The target was the signal transduction response regulator propionate catabolism activator N-terminal domain-containing protein of Streptococcus sobrinus.

Target sequence: MMPTVKVLGIAPYRELQQSMSEVSKQFPDIEIDTCLANLDSAKEIVKSVSPHQYDAILSRGGTADLIKDMINIPVIDVSISL

Starting antibody Fv, with heavy (HC) and light (LC) chains each numbered sequentially: VH: QVQLVQSGAEVKKPGSSVKVSCKASGGTISDFIISWVRQAPGQGLEWMGWILGKFVLLNYAQKFQGRVIITADESSNTAYMELNSLKSEDTAVYYCAKHESDDDSDELIKSNMFMAIWGQGTMVTVSS VL: DIVLTQTPLSLPVSLGDQASISCRSSQSLVDSDGNNLLHWYLQKPGQSPKLLIYKASNRFSGVPDRFSGSGSGTDFTLKISRVEAEDLGVYFCSQNGKGPPYTFGAGTKLELK

Structure prediction before any mutation:
């Protein structure tokens, strides 16, 4: 029996947040919470996340680089190219 | 004391959208985790999603992903649930509910939270 | 999805009776801290649900002590020691612990004989 993988998605804009939310539909074993956050808000959120609350964080670019140093769980950089 | 007051009943045609409001008193809605739950006539309860408005922190039930938009507006102290592309099976009473927890940790989202305070419900009827 | 199975679906009683309602979960509801993430609600006719018991056994504020919850893991029970008229309605169990979606039992209607 495998537990649900809990993921936090930190998006700088609503379209990315929506895309992250829609991804959960494709992966039934993944629970994804998403938020809209600039760099300062992302720091606030990560400081308020307990070590046990999420198995991974999805983030983008400079935000991903910053928060990797703040938390002991994997931070996955979602680079979206057109 | 926190209270949640919802908008009035709505009658809608298939294919249209509905936006239900949930106004908070006794607290600031963007600090709350608010769920939306629906109940079809003679049926049980079905969870749709939640929001923590402060960060637009969202979780949608997969069944409703792509059709539901949950928002919170701090200036009006009101949460909203919008359901698009309505079908007759969407006929239900829609509730908002505030989560609480007995955990005094600093976590934003606590796994041991529960829906403590409920709005009065909003009947949405979808008929052709 | 975690399925919650309530029994019975209908429970006819006389006032003053004891009542017992069962909720069985398709998966364990114990979190990593040992909490049982199973909650009980009462919905009276024409009203919204009201929280009675949270985390299997904790009475919510203002709930009379004739209501008690017990159980762990997958099997849970709500008991009413002496049924009063204001207790009539539909009882739901709910879970929010093991992943989306959060789910509810089908309900148990507590009604007069």
């Amino acid at each position: 029996m495998m537990p649900t993988v809990k993921v936090l998605g930190i998006a700088p804009y609503r379209e990315l947040q929506q895309s992250m939310s829609e991804v959960s539909k494709q992966f039934p074993d993944i629970e994804i919470d998403t938020c809209l956050a600039n760099l300062d808000s992302a720091k606030e959120i990560v400081k308020s996340v307990s070590p046990h609350q999420y198995d991974a964080i999805l983030s983008r670019g400079g935000t991903a680089d910053l928060i990797k140093d703040m938390i002991n769980i994997p931070v996955i950089d979602v680079s979206i190219s057109l | 004391q926190v209270q949640l007051v919802q908008s009035g009943a709505e009658v809608k045609k298939p294919g249209s959208s509905v936006k239900v409001s949930c106004k908070a008193s006794g607290g600031t809605i963007s600090d709350f985790i608010i769920s939306w739950v629906r109940q079809a006539p003679g049926q049980g309860l079905e969870w749709m999603g939640w929001i923590l408005g402060k960060f637009v922190l969202l979780n949608y039930a997969q069944k409703f992903q792509g059709r539901v938009i949950i928002t919170a507006d701090e200036s009006s102290n009101t949460a909203y649930m919008e359901l698009n592309s309505l079908k007759s099976e969407d006929t239900a009473v829609y509730y908002c509910a505030k989560h609480e927890s007995d955990d005094d940790s600093d976590e934003l989202i606590k796994s041991n939270m529960f829906m403590a305070i409920w709005g009065q419900g909003t009947m949405v009827t979808v008929s052709s | 999805d975690i399925v919650l199975t309530q029994t019975p679906l209908s429970l006819p009683v006389s006032l003053g009776d004891q009542a017992s309602i069962s909720c069985r979960s398709s998966q364990s509801l114990v979190d990593s801290d040992g909490n049982n993430l199973l909650h009980w609600y009462l919905q009276k006719p024409g009203q919204s649900p009201k929280l009675l018991i949270y985390k299997a056994s904790n009475r919510f504020s203002g709930v009379p002590d004739r209501f008690s919850g017990s159980g762990s893991g997958t099997d849970f029970t709500l008991k009413i020691s002496r049924v009063e008229a204001e207790d009539l309605g539909v009882y739901f169990c709910s879970q929010n612990g093991k992943g989306p979606p959060y789910t509810f039992g089908a309900g148990t209607k507590l009604e007069l004989k």

All structures and effects on binding described here were predicted and scored by computer, not measured.

## Candidate 1

HC L58->P with HC D106->L had a strongly negative predicted effect. In CDR-H2, L58 had formed a backbone-to-backbone hydrogen bond with target strand residue T34, while D106 in CDR-H3 only grazed target S48. Proline lacks an amide hydrogen and may have disrupted the strand pairing, but no reliable complex emerged to show this.

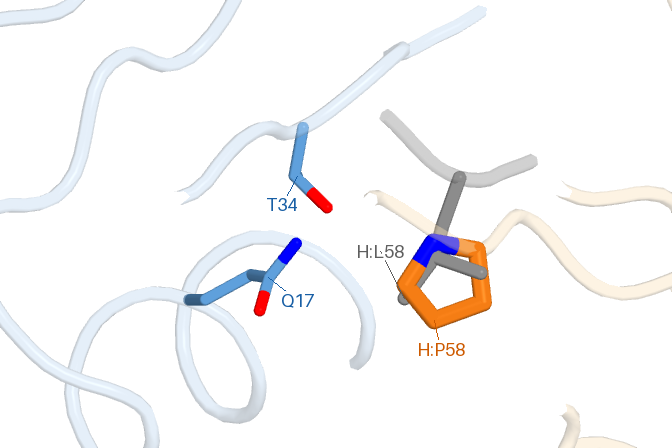
HC L58->P overlaid on the earlier pose near target Q17 and T34, with the old side chain gray, the new one orange and target residues blue. Dashes in these pictures mark polar contacts in a single prediction; the discussion ignores those that don't recur across predictions.

## Candidate 2

Combining HC L58->S and HC L108->I gave a design far inferior to the start by the score. L108, in CDR-H3, had rested against target helix residues I45 and S48. Isoleucine branches closer to the backbone and serine removes hydrophobic bulk, so either could have been responsible; the new contacts were uncertain.

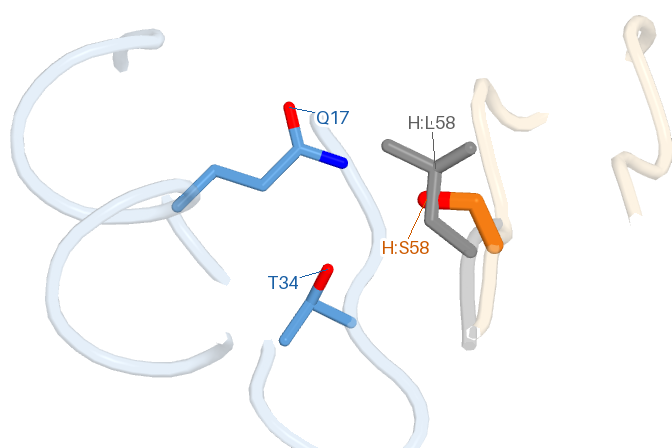
HC L58->S beside target Q17 and T34.

## Candidate 3

For HC N59->Q plus HC L108->F, the predicted effect was negative. N59, in CDR-H2, had hydrogen-bonded to target E31 and D33. Glutamine might have overreached those partners, or phenylalanine crowded the helix, though the antibody could not be placed with confidence.

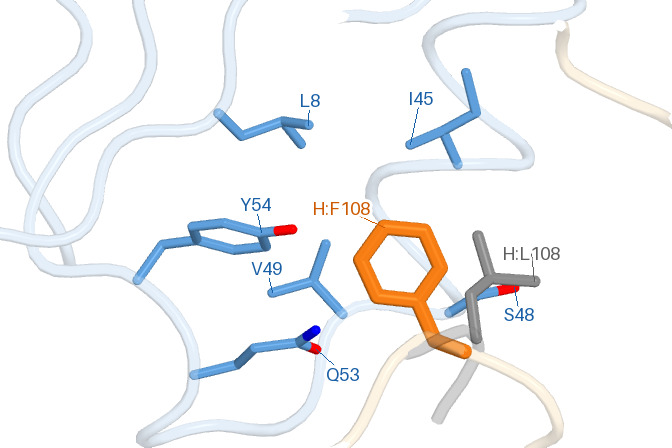
HC L108->F among target L8, I45, S48, V49, Q53 and Y54.

## Candidate 4

HC L57->M with HC S111->D was superior by the score and became the running best. In CDR-H2, L57 had touched target D33 and C35. Methionine kept only the C35 contact, and HC N59 gained a hydrogen bond to the backbone of target I32. The flexible, unbranched side chain may have let the loop settle. Position 111 in CDR-H3 had no lasting contact before or after, but an indirect contribution remained possible.

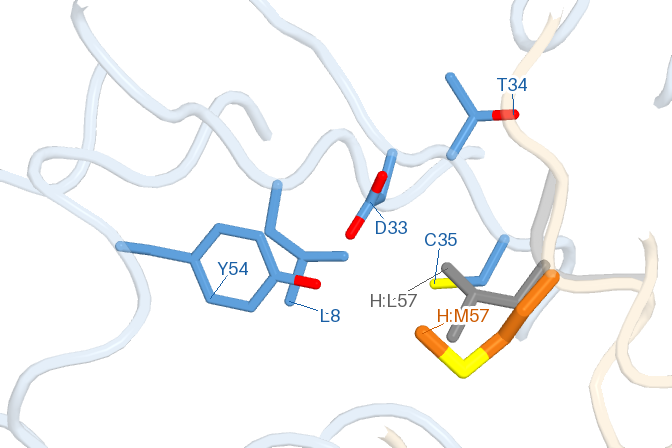
HC L57->M near target L8, D33, T34, C35 and Y54.

## Candidate 5

The reversion HC M57->L, together with LC K98->R, had a large negative predicted effect. M57 had leaned on target C35, while K98 in CDR-L3 lightly brushed target K6 and E31. Arginine preserved the charge, making the loss of methionine a plausible cause, although there was no dependable pose to check.

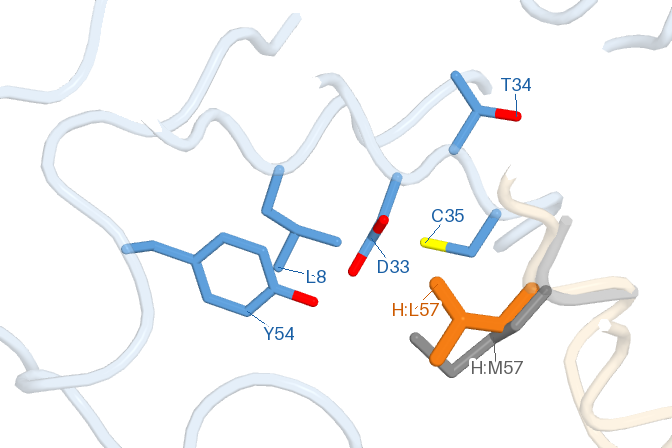
HC M57->L with target D33, T34 and C35.

## Candidate 6

By the score, HC E107->P with HC L108->F was far inferior. In the running best, E107 lay against target S50, and L108 both packed on the helix and shared a backbone hydrogen bond with target S48. A rigid proline beside a bulky ring may have distorted this part of CDR-H3, whose new position was unresolved.

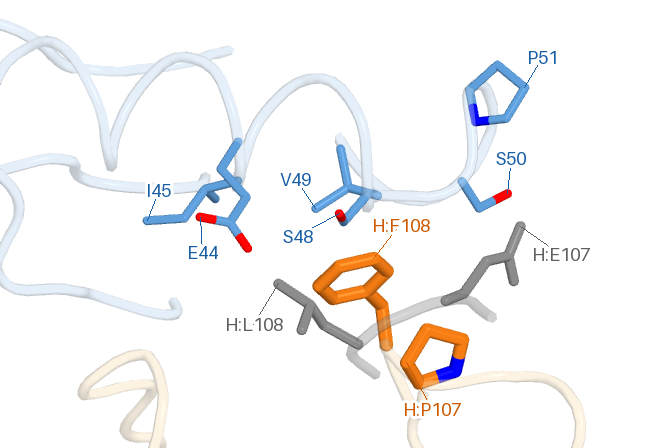
HC L108->F and HC E107->P superimposed on the earlier pose by target I45, S48, V49 and S50.

## Candidate 7

The predicted effect of HC E107->P and LC P100->S was strongly negative. P100, in CDR-L3, had packed against target E31. One contact loop gained a proline while another lost one, so either might have changed shape. No trustworthy structure distinguished these possibilities.

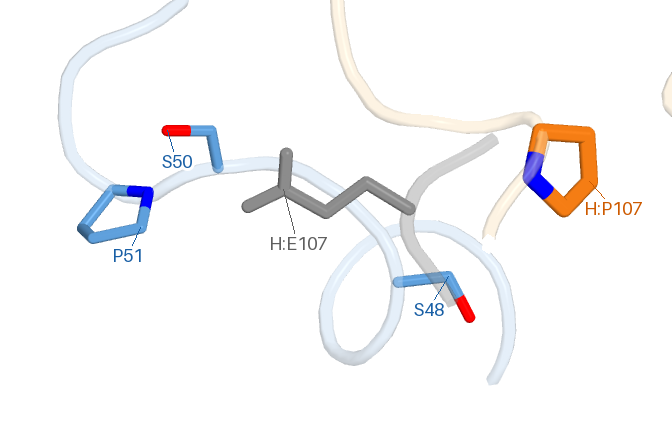
HC E107->P laid onto the earlier pose near target S48, S50 and P51.

## Candidate 8

HC N59->W paired with HC E107->S proved much inferior by the score. The small amide of N59 had bonded to target E31, D33 and the I32 backbone, a network that tryptophan probably could not reproduce. Serine may also have offered target S50 less surface, but the new arrangement was unclear.

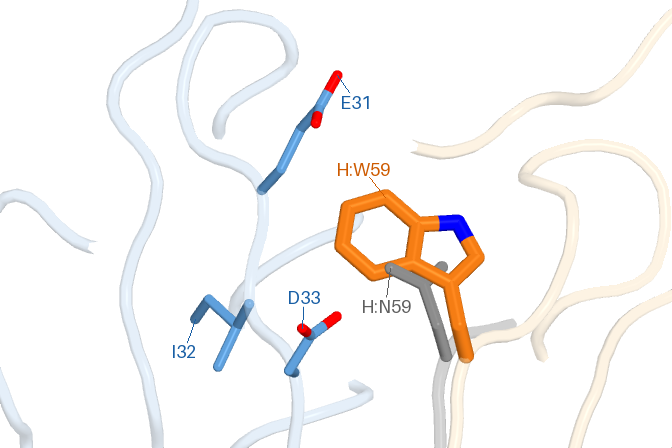
HC N59->W facing target E31, I32 and D33.

## Candidate 9

With HC V56->M and LC K98->Y, the predicted effect was about neutral, and neither substitution was kept. Position 56 in CDR-H2 lost its packing on target L36 but still hydrogen-bonded to target Q17 through its own backbone, which may explain the tolerance. Tyrosine merely skimmed target K6.

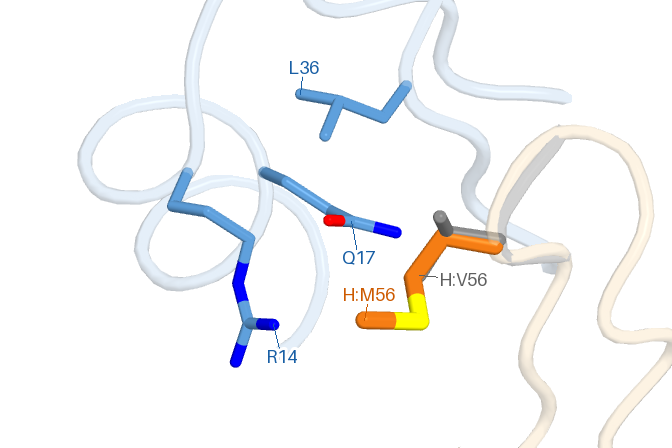
HC V56->M near target R14, Q17 and L36.

## Candidate 10

HC L58->N plus HC L108->F was far inferior to the running best by the score. Both leucines had made backbone hydrogen bonds, to target T34 and S48 respectively. Such bonds remained chemically possible, yet no convincing complex was predicted, suggesting that one or both side chains had helped hold the loops in place.

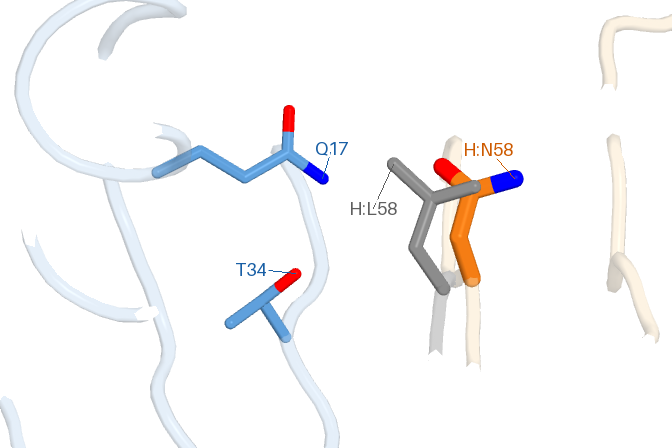
HC L58->N next to target Q17 and T34.

## Candidate 11

Introducing HC N59->D and LC P100->L had a strongly negative predicted effect. Both original residues had contacted target E31. Aspartate would have brought a negative charge beside acidic target E31 and D33, so repulsion was plausible, as was a loosened CDR-L3. The pose was too uncertain to confirm either.

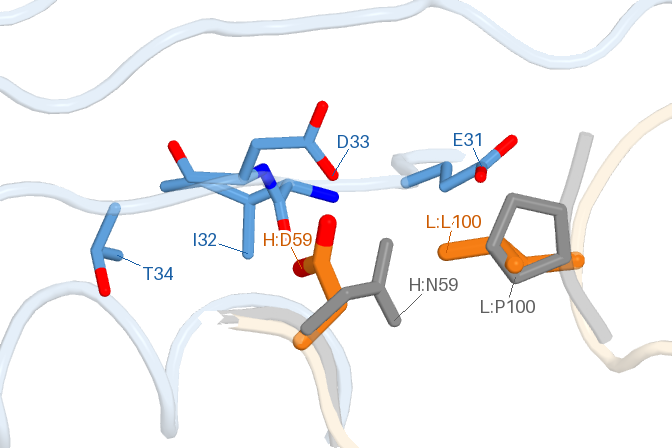
HC N59->D and LC P100->L overlaid on the earlier pose along target E31, I32, D33 and T34.

## Candidate 12

HC K54->H with HC N59->H came out greatly inferior by the score. K54, in CDR-H2, had formed a salt bridge with target helix residue E44. Histidine, mostly uncharged, was probably a poor stand-in there, and its ring may have upset the hydrogen bonds at position 59. Neither histidine could be reliably located.

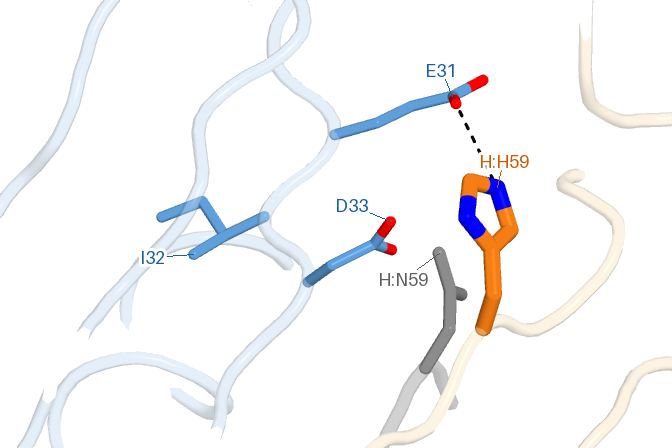
HC N59->H beside target E31, I32 and D33.

## Candidate 13

For HC F55->L and LC G99->D, the predicted effect was large and negative. F55 in CDR-H2 had paired its backbone with target L36 while packing against target S41, E44 and I45. Leucine might have covered that helix face less fully, and aspartate in CDR-L3 might have repelled nearby target E31. The model offered no firm placement.

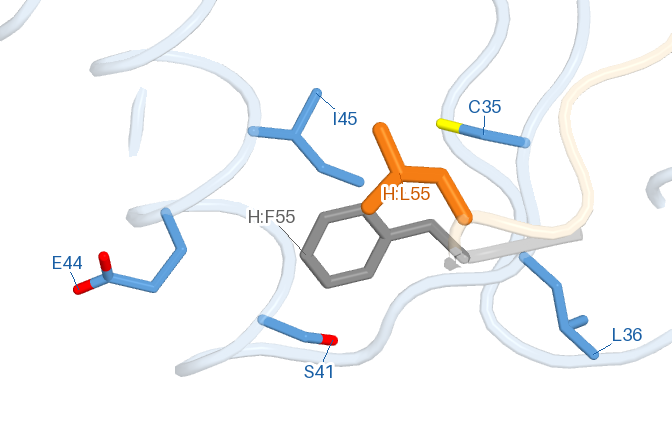
HC F55->L among target C35, L36, S41, E44 and I45.

## Candidate 14

HC E107->H with LC K98->R had a positive predicted effect, and both entered the running best. Where glutamate had met only target S50, histidine lay across target S48, V49 and S50. The backbone of R98 hydrogen-bonded to target K6, previously only a glancing contact. Either gain could have helped, though R98 had not rescued candidate 5.

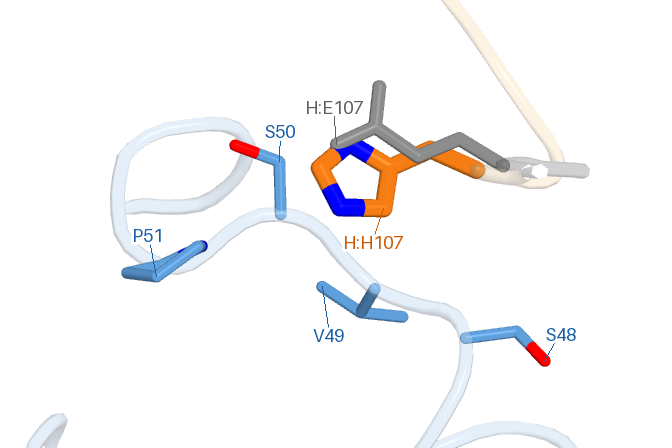
HC E107->H alongside target S48, V49, S50 and P51.

## Candidate 15

By the score, HC L58->I plus LC G97->L was superior, becoming the running best. I58 kept the backbone bond with target T34, and L97 in CDR-L3, like the glycine, made no persistent contact. The gains lay elsewhere: HC D111 hydrogen-bonded to target S50, and LC R98 packed against target K6 and formed a salt bridge with target D55. Either substitution may have adjusted the loops indirectly.

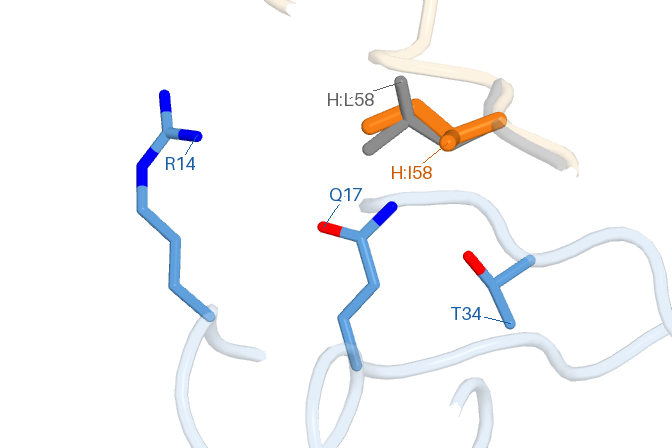
HC L58->I near target R14, Q17 and T34.

## Candidate 16

The predicted effect of HC M57->L with LC P100->S was negative. Leucine still touched target C35, but serine lost proline's backbone hydrogen bond to target K6 and scarcely reached target E31. The bonds from HC N59 to target I32 and HC D111 to target S50 also vanished, as did LC P101's packing on target E31, suggesting a shift across several loops.

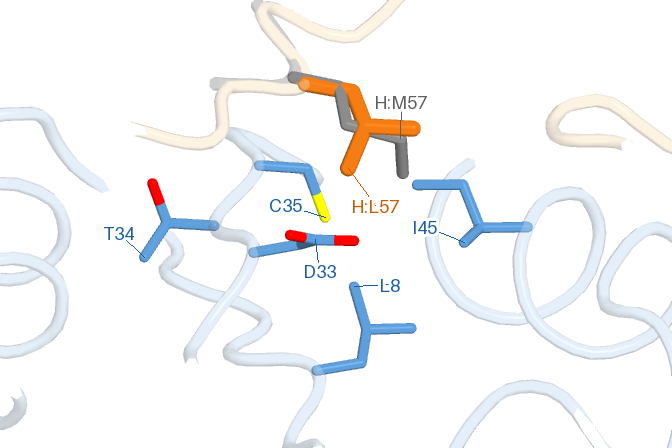
HC M57->L by target L8, D33, T34, C35 and I45.

## Candidate 17

HC M57->L combined with HC I109->V was far inferior by the score. Local contacts did not explain this: leucine spread over target D33, T34 and C35, and valine in CDR-H3 packed against target Q53, which isoleucine had hardly reached. However, HC W50 lost its packing on target D33, and HC N59 its bonds to target E31 and I32. Those losses probably outweighed the added packing.

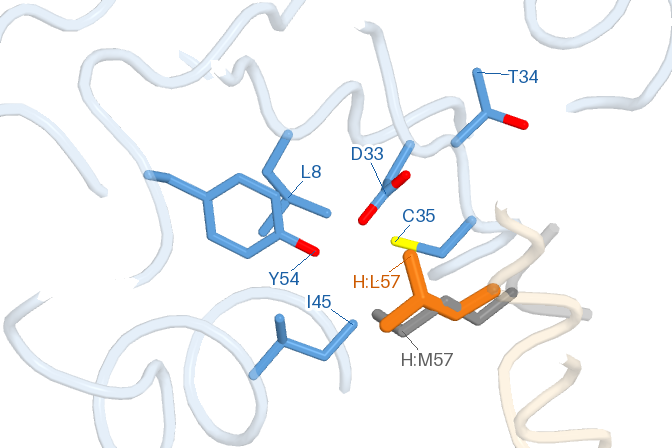
HC M57->L among target D33, T34, C35, I45 and Y54.

## The final design

Candidate 15 was the best overall, carrying HC L57->M, L58->I, E107->H and S111->D with LC G97->L and K98->R. It was far superior to the start by the score, and its interface was predicted with moderate confidence.

Final sequence: VH: QVQLVQSGAEVKKPGSSVKVSCKASGGTISDFIISWVRQAPGQGLEWMGWILGKFVMINYAQKFQGRVIITADESSNTAYMELNSLKSEDTAVYYCAKHESDDDSDHLIKDNMFMAIWGQGTMVTVSS VL: DIVLTQTPLSLPVSLGDQASISCRSSQSLVDSDGNNLLHWYLQKPGQSPKLLIYKASNRFSGVPDRFSGSGSGTDFTLKISRVEAEDLGVYFCSQNLRGPPYTFGAGTKLELK

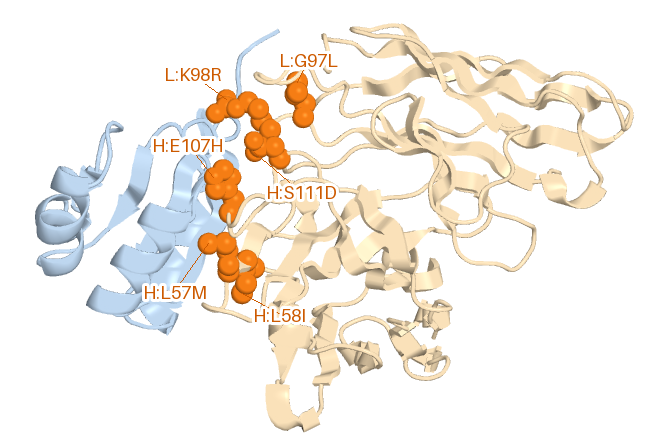
The final complex, with the target pale blue, the binder pale orange and side chains that differ from the start as orange spheres.

The predictions favored a CDR-H2 backbone paired with target T34 and L36, supported by cationic HC K54, aromatic F55, flexible M57, a branched hydrophobic residue at 58 and the small neutral amide of N59. Around target I45 to S50, they favored aliphatic HC L108, the ring of HC H107 and a hydrogen-bond acceptor at HC 111. In the best model, LC R98 supplied a positive charge for target D55, and LC P100 a compact ring against target E31.

Because substitutions came in pairs, each preference remained an inference. The predictions argued against replacing HC N59, HC L108 or LC P100, restoring leucine at HC 57, placing proline at HC 58 or 107, making HC 58 polar, or adding acidic side chains near target E31 and D33.